The target was a PilT protein domain protein from Metallosphaera: MRVLLDTSFVLPVLGVEVKGTESSLERLSSHEVFFSEISMLEALWVLKKMSKSGTRVDMKRVKEGLLSLSGFKRVKTPLRVFYLARLNQDRHRDMIDLTLYFTALSLNMKFLTLDKELERIDDKGVIIHDLPP

The starting binder was a nanobody: QVQLVESGGRLVQTGGSLRLSCAASGDIFGSLYAGWFRQAPGKEREFVAAIKVTTGSTYYADSVAGRFTISRDNAKNTVALQMNSLKPEDTAIYYCAARLGSPRSSDADYWGQGTQVTVSS

Here is the predicted structure of the unmutated complex.
């Protein structure tokens, strides 16, 4: 299965535990896994907020996580996707979620996310919430 | 570890307003979402509202949409729930939740102790 990771599935690779991702993370090696630099940027925002809240961010763990991501494929979001995300802003509020969703749709990938809110716009059945065995 | 302390729950009359606050002693933003859940007597805990900490996007249960507003103050490490046009069916213990992986998930890493909201006729 060709699968684009949402930010919630990128974060554990960088050392930030996210409940509900554990079974899918164990199954990543059985699939063709992709990630976006958009999710990497959002993950950096999470790390920044953790530091501002007084949580010590383990940069050795982050470096190891970045090396682990080199085993996955990096996507390039087509420019038309940004237009599609903007057009659909009235159907879903989060621009990052929309951009990732339309990236997966445009590149013929499933979109792995814990977020069920996007199901409202998912006419093509792109969204999955867990990886099959 | 994160400790969450809710405050602001009290008795109010139908049609009234109330503001709940949740203060965290540590990292409230270790994942993408923070939120509020509630539990009425004899019912399961249900989703009320969530905020995506990176983008500020907000999410609401259908039963509270248009009446409740979730907000955050990153400088104070707090999340608030403004509740307007309160109804008797809003009576519940309200729980703050942190480090949610998705807006509606009950799989939070951290829960507060709860604050009682009672709406009388």
């Amino acid at each position: 299965m060709r699968v684009l990771l949402d930010t919630s599935f990128v974060l554990p690779v960088l050392g930030v535990e996210v409940k509900g991702t554990e079974s899918s993370l164990e199954r990543l090696s059985s699939h063709e896994v992709f990630f976006s630099e958009i999710s990497m940027l959002e993950a950096l925002w999470v790390l920044k907020k953790m530091s501002k809240s007084g949580t010590r961010v383990d940069m050795k763990r982050v470096k190891e996580g970045l090396l682990s991501l080199s085993g996955f494929k990096r996507v390039k979001t087509p420019l038309r996707v940004f237009y599609l995300a903007r057009l659909n802003q009235d159907r879903h509020r989060d621009m990052i979620d929309l951009t990732l969703y339309f990236t997966a749709l445009s590149l013929n990938m499933k979109f792995l996310t814990l977020d069920k809110e996007l199901e409202r716009i998912d006419d093509k059945g792109v969204i999955i919430h867990d990886l099959p065995p | 570890q994160v400790q969450l302390v809710e405050s602001g729950g009290r008795l109010v009359q139908t049609g009234g307003s109330l503001r709940l606050s949740c203060a965290a002693s540590g990292d409230i933003f270790g994942s993408l979402y923070a939120g509020w859940f509630r539990q009425a007597p004899g019912k399961e805990r249900e989703f009320v509202a969530a905020i995506k900490v990176t983008t500020g996007s907000t999410y609401y249960a259908d039963s509270v949409a248009g009446r409740f507003t979730i907000s955050r103050d990153n400088a104070k490490n707090t999340v608030a729930l403004q509740m307007n046009s309160l109804k008797p069916e809003d009576t519940a213990i309200y729980y703050c939740a942190a480090r949610l992986g998705s807006p509606r998930s009950s799989d939070a890493d951290y829960w507060g102790q709860g604050t009682q909201v009672t709406v009388s006729s």

Numbering is sequential along each chain, with no antibody scheme. The target site combined an acidic patch (Glu42, Asp94, Asp97, Asp115, Glu117), a less polar surface around Leu11 and Trp45, and a loop bearing Lys19. Structures and binding effects alike came from computer prediction, and nothing was measured.

In round 1, p.Leu32His + p.Tyr59Arg was predicted to strongly disfavour binding, so the starting design remained the current lead. Leu32 in CDR1 had rested against target Thr7, Ser8, Leu11 and Glu42, and Tyr59 in CDR2 against target Glu117. The variant had no reliable placement. A polar imidazole may suit the Leu11 surface poorly, though this round could not separate the mutations.

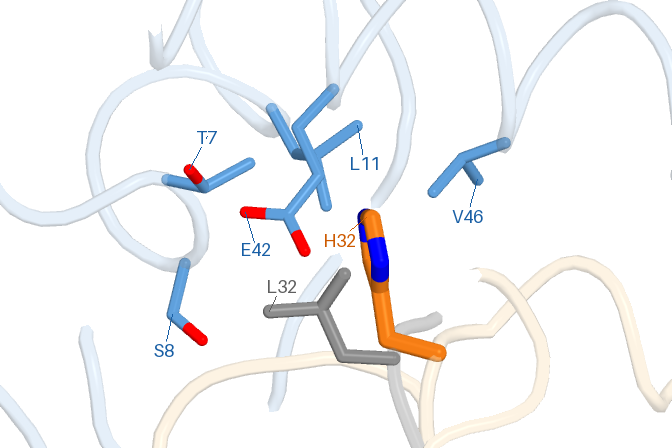
Binder p.Leu32His is overlaid on the earlier pose, old side chain gray and new orange, with target Thr7, Ser8, Leu11, Glu42 and Val46 in blue. These views use one predicted model apiece and draw its polar contacts as dashes; the text counts only contacts that most of the models share.

With p.Tyr59Arg + p.Arg99Thr in round 2, the modelled hold on the target tightened, and both were kept. Arg59 stayed against target Glu117 and added salt bridges to Asp97 and Asp115. In CDR3, Arg99 had only grazed target Glu17, and Thr99 made no lasting contact.

Elsewhere, binder Tyr33 gained a hydrogen bond to target Asp115, while binder Leu100 gained a backbone hydrogen bond to target Ser8 and packing against Val18. Binder Asp27 stopped packing against target Met50 and Thr55, as did binder Leu32 against target Ser8. Placing a cation among carboxylates plausibly explained the gain, although Thr99 may have contributed.

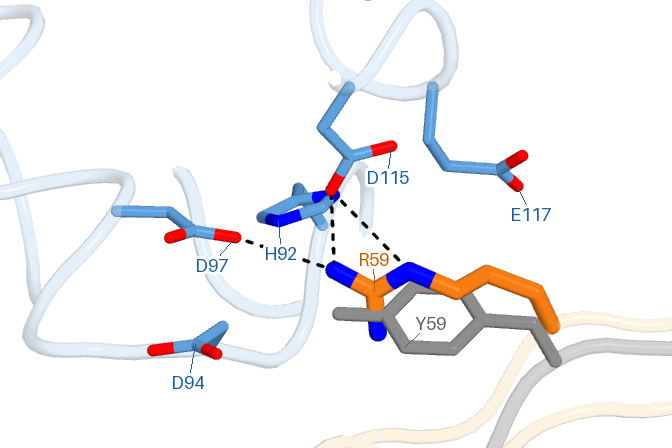
Binder p.Tyr59Arg is shown with target His92, Asp94, Asp97, Asp115 and Glu117.

Round 3's p.Val53Ile + p.Asp107Trp made the nanobody a far worse predicted binder and was dropped. Val53 in CDR2 had brushed target Trp45 and Lys49, while Asp107 in CDR3 had formed a salt bridge with target Lys19. No dependable complex emerged. Tryptophan cannot replace that charge pairing, and added bulk at either position may also have hurt.

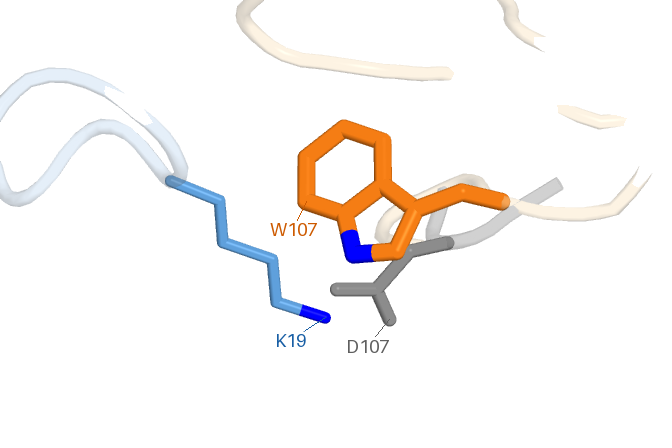
Binder p.Asp107Trp is overlaid on the earlier pose beside target Lys19.

In round 4, p.Phe29Tyr + p.Ser102Leu was predicted to reduce affinity sharply against the current lead, which stayed. Phe29 in CDR1 had lightly touched target Lys49 and Ser53, and Ser102 in CDR3 had sat against target Leu114. Pairing leucines sounds attractive, but there may have been room for only a small residue. The variant's position was too uncertain to tell.

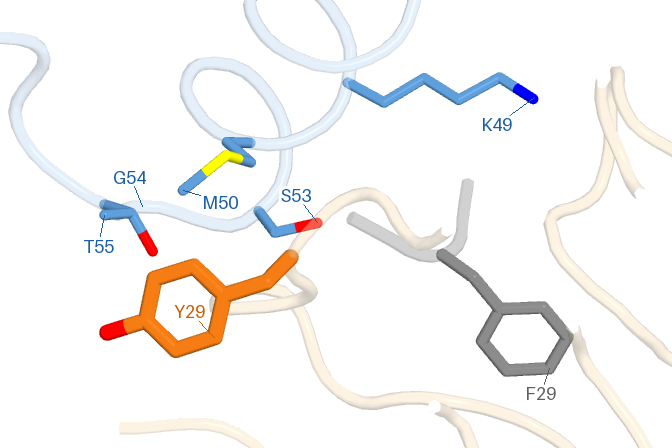
Binder p.Phe29Tyr is overlaid on the earlier pose near target Lys49, Met50 and Ser53.

Following p.Thr55Gly + p.Arg59His in round 5, the target was expected to be bound less well than by the current lead, and neither was kept. Thr55 in CDR2 had hydrogen-bonded to target Asp94 and leaned on Ile96. New contacts could not be assigned, but glycine lacks that hydroxyl and methyl. Histidine, shorter than arginine and mostly neutral, probably could not sustain the bridges to target Asp97 and Asp115.

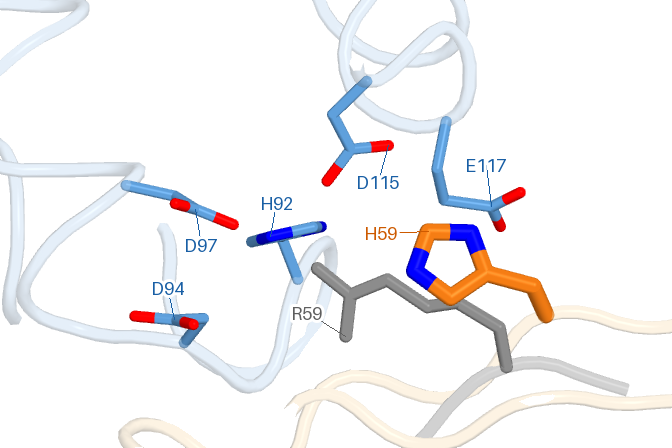
Binder p.Arg59His is shown with target His92, Asp94, Asp97, Asp115 and Glu117.

If I had to sum up the prediction for round 6's p.Val53Leu + p.Ser102Glu, it'd be "much worse". The pair gave no trustworthy pose and was discarded. Replacing binder Ser102, beside target Leu114, may have brought negative charge too near target Asp115. Binder Val53's faint contacts offered little explanation for any effect of leucine.

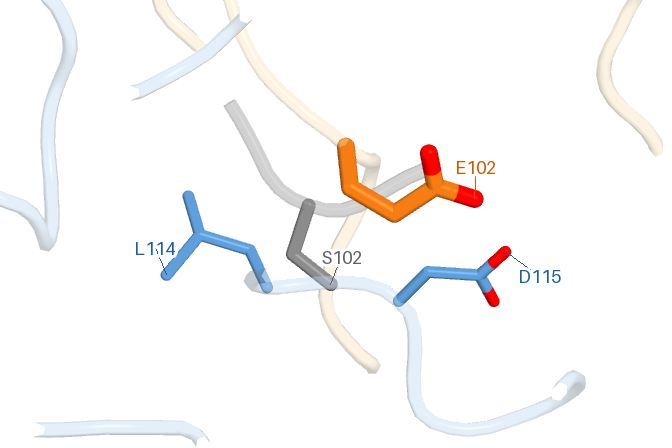
Binder p.Ser102Glu is shown with target Leu114 and Asp115.

Under p.Asp27Glu + p.Thr55Asn in round 7, the computed interaction was heavily disfavoured, and the current lead stood. Asp27 in CDR1 had only skimmed the target's Lys52, whereas binder Thr55 had engaged target Asp94 and Ile96. Asparagine can hydrogen-bond but lacks threonine's branched shape, so fit may have mattered. No reliable pose was available to check this.

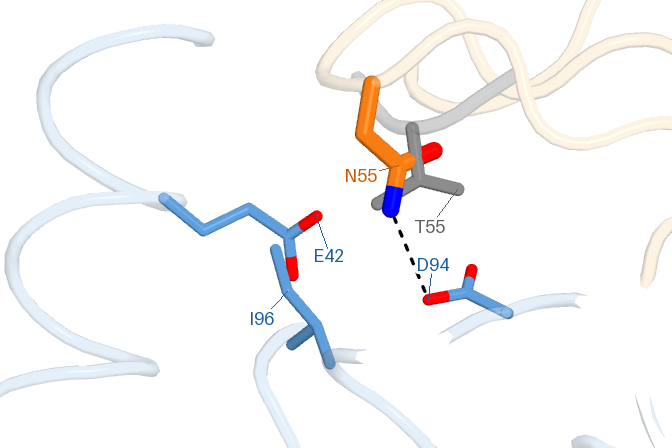
Binder p.Thr55Asn is shown with target Glu42, Asp94 and Ile96.

With p.Ile28Arg + p.Tyr33Val in round 8, the predicted grip loosened greatly, and both CDR1 mutations were dropped. Ile28 had just reached target Ser53, and Tyr33 had hydrogen-bonded to target Asp115. The variant could not be placed with confidence. Valine cannot make that side-chain bond, and arginine may have been repelled by nearby target lysines.

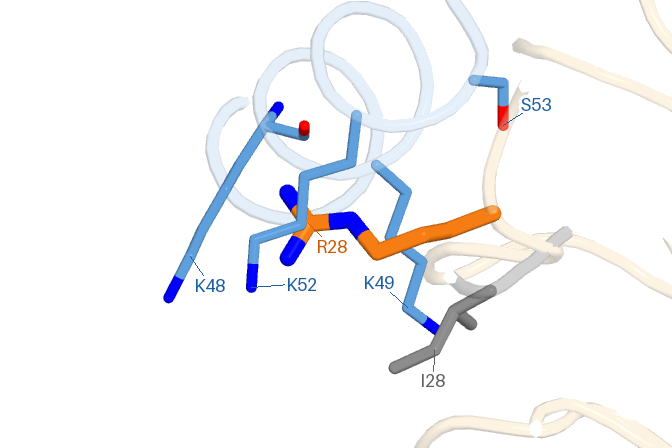
Binder p.Ile28Arg is overlaid on the earlier pose near target Lys48, Lys49, Lys52 and Ser53.

Round 9's p.Val53Ile + p.Thr54Leu made modelled binding far worse, leaving no clear pose and the current lead unchanged. Thr54 in CDR2 had hydrogen-bonded to target Glu42 and nestled against Trp45. Leucine removed the hydroxyl and added bulk, a plausible cause. However, Ile53 had also featured in round 3, so it could not be cleared.

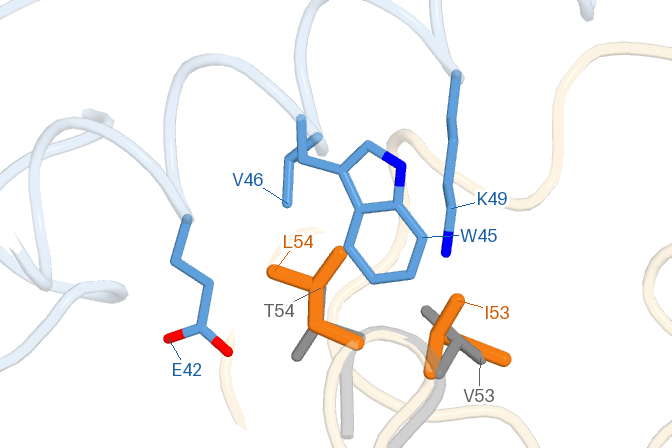
Binder p.Val53Ile + p.Thr54Leu is overlaid on the earlier pose with target Glu42, Trp45, Val46 and Lys49.

In round 10, p.Ile28Gly + p.Ala108Pro was predicted to enhance affinity and became the current lead. Gly28, like the isoleucine, only grazed target Ser53. In CDR3, Ala108's marginal contact with target Lys19 became a backbone hydrogen bond at Pro108. Proline may have steadied the loop, or glycine may have relaxed CDR1, but neither was tested alone.

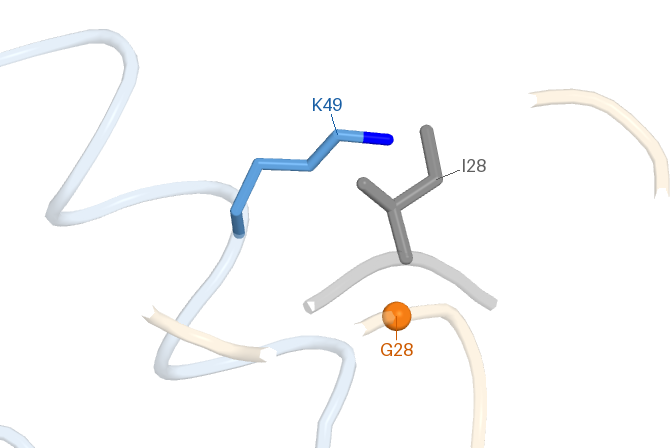
Binder p.Ile28Gly is shown with target Lys49.

Following p.Gly101Tyr + p.Asp107Gln in round 11, expected binding fell far below that of the current lead, and both were rejected. Gly101 in CDR3 had lain just within reach of target Val18 and Leu114, where an aromatic ring might not fit. Neutral glutamine also gave up binder Asp107's salt bridge to target Lys19. No convincing complex was found.

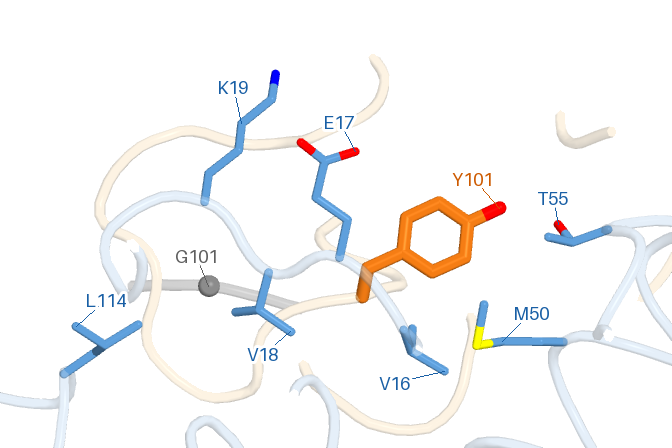
Binder p.Gly101Tyr is overlaid on the earlier pose near target Val18, Lys19 and Leu114.

In a word, the prediction for round 12's p.Ser106Thr + p.Asp109Glu was "better", and both CDR3 mutations were carried forward. Position 106 had no stable target contact before or after. Asp109 had hardly reached target Lys19, whereas Glu109 lay against it and hydrogen-bonded to its backbone, suggesting that the extra methylene supplied useful reach. Binder Arg104 also lost a like-charge approach to target Arg120. An indirect contribution from Thr106 remained possible.

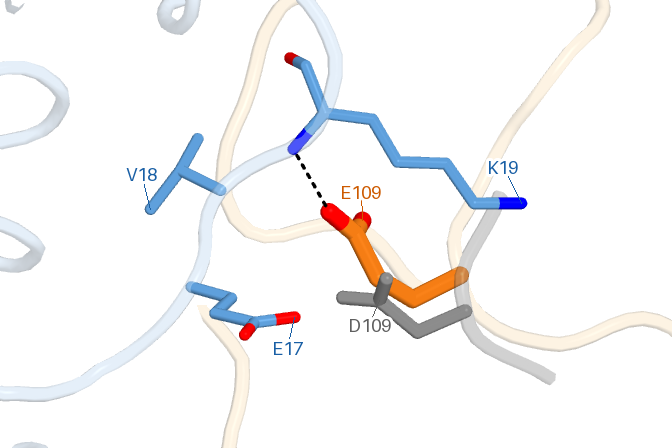
Binder p.Asp109Glu is shown with target Glu17, Val18 and Lys19.

Under p.Ser31Gly + p.Leu32His in round 13, predicted binding was strongly disfavoured, and the current lead was retained. In CDR1, Ser31 had brushed target Val46, and Leu32 had fitted against target Thr7, Leu11, Glu42 and Val46. The nanobody shifted, and neither new residue held a contact. Packing was also lost between binder Ser57 and target Arg93, and between binder Arg104 and target Glu117. Together with round 1, this suggested that histidine suited the patch poorly, though it was never tried alone.

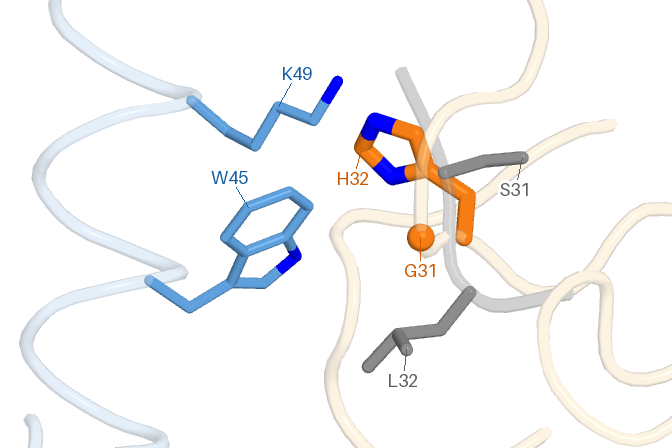
Binder p.Ser31Gly + p.Leu32His is shown with target Trp45 and Lys49, the old binder overlaid on the new pose.

With p.Arg59Tyr + p.Leu100Ser in round 14, the computed hold loosened severely, so neither was adopted. Arg59 had by then formed salt bridges with target Asp97, Asp115 and Glu117, which tyrosine cannot do. In CDR3, serine could in principle keep Leu100's backbone bond to target Ser8, but would offer Val18 little hydrophobic surface. Either loss may have counted, as the new pose was unresolved.

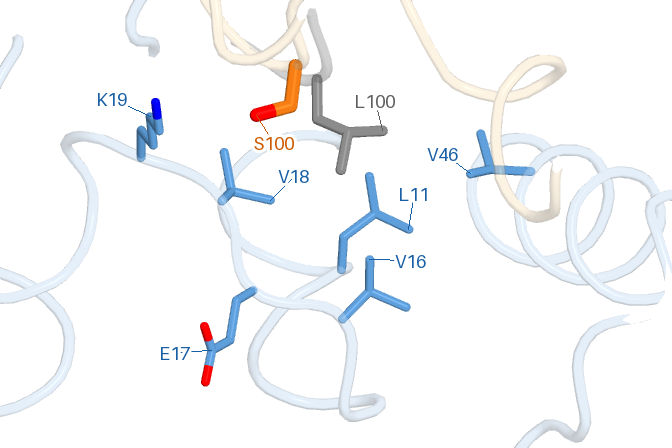
Binder p.Leu100Ser is overlaid on the earlier pose near target Leu11, Val16, Val18 and Val46.

Round 15's p.Ser57Phe + p.Ser102Tyr made predicted binding much worse and was set aside. Ser57 in CDR2 had lain against target Arg93 and hydrogen-bonded to Asp94, a bond phenylalanine's side chain cannot make. Tyrosine was another larger replacement for binder Ser102 beside target Leu114. Crowding would fit all the variants tried there, although none gave a reliable pose.

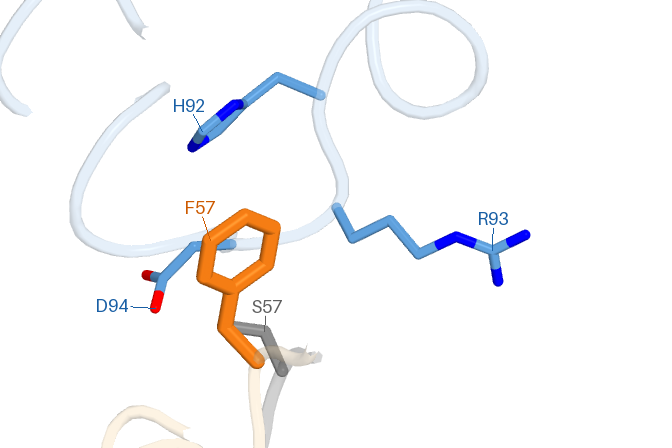
Binder p.Ser57Phe is overlaid on the earlier pose with target His92, Arg93 and Asp94.

The best design came from round 12, carried p.Ile28Gly + p.Tyr59Arg + p.Arg99Thr + p.Ser106Thr + p.Ala108Pro + p.Asp109Glu, and was predicted to bind far better than the start, with moderate confidence in its interface: QVQLVESGGRLVQTGGSLRLSCAASGDGFGSLYAGWFRQAPGKEREFVAAIKVTTGSTRYADSVAGRFTISRDNAKNTVALQMNSLKPEDTAIYYCAATLGSPRSTDPEYWGQGTQVTVSS

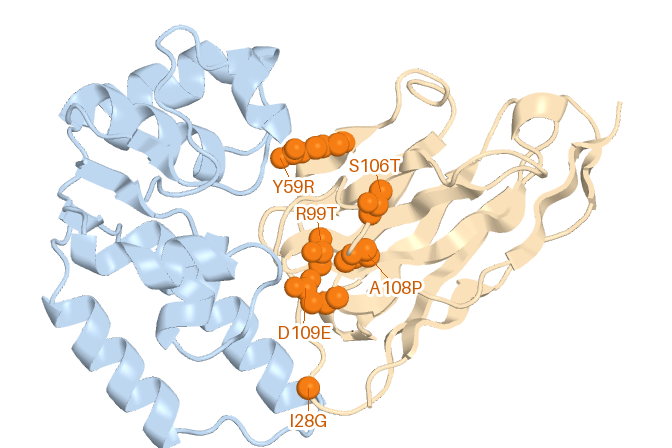
The final complex shows the target in pale blue and the binder in pale orange, with side chains changed from the start as orange spheres.

Overall, the predictions favoured cations facing the target's acidic patch: binder Lys52 at Glu42, Asp94 and Asp97, binder Arg59 at Asp97, Asp115 and Glu117, and binder Arg104 at Glu117. They favoured small hydroxyl residues at binder positions 54, 55 and 57 for bonding to target Glu42 and Asp94, and leucines at 32 and 100 against target Leu11, Val46 and Val18. Target Lys19 was best met by binder Asp107, Pro108 and Glu109, while framework Asn74 and Asn77 hydrogen-bonded to target Lys49.

Because mutations always came in pairs, the warnings are tentative. The predictions argued against enlarging binder positions 53, 101 or 102, making 32 or 100 polar, removing the hydroxyls at 54, 55 or 57, and neutralising 59 or 107.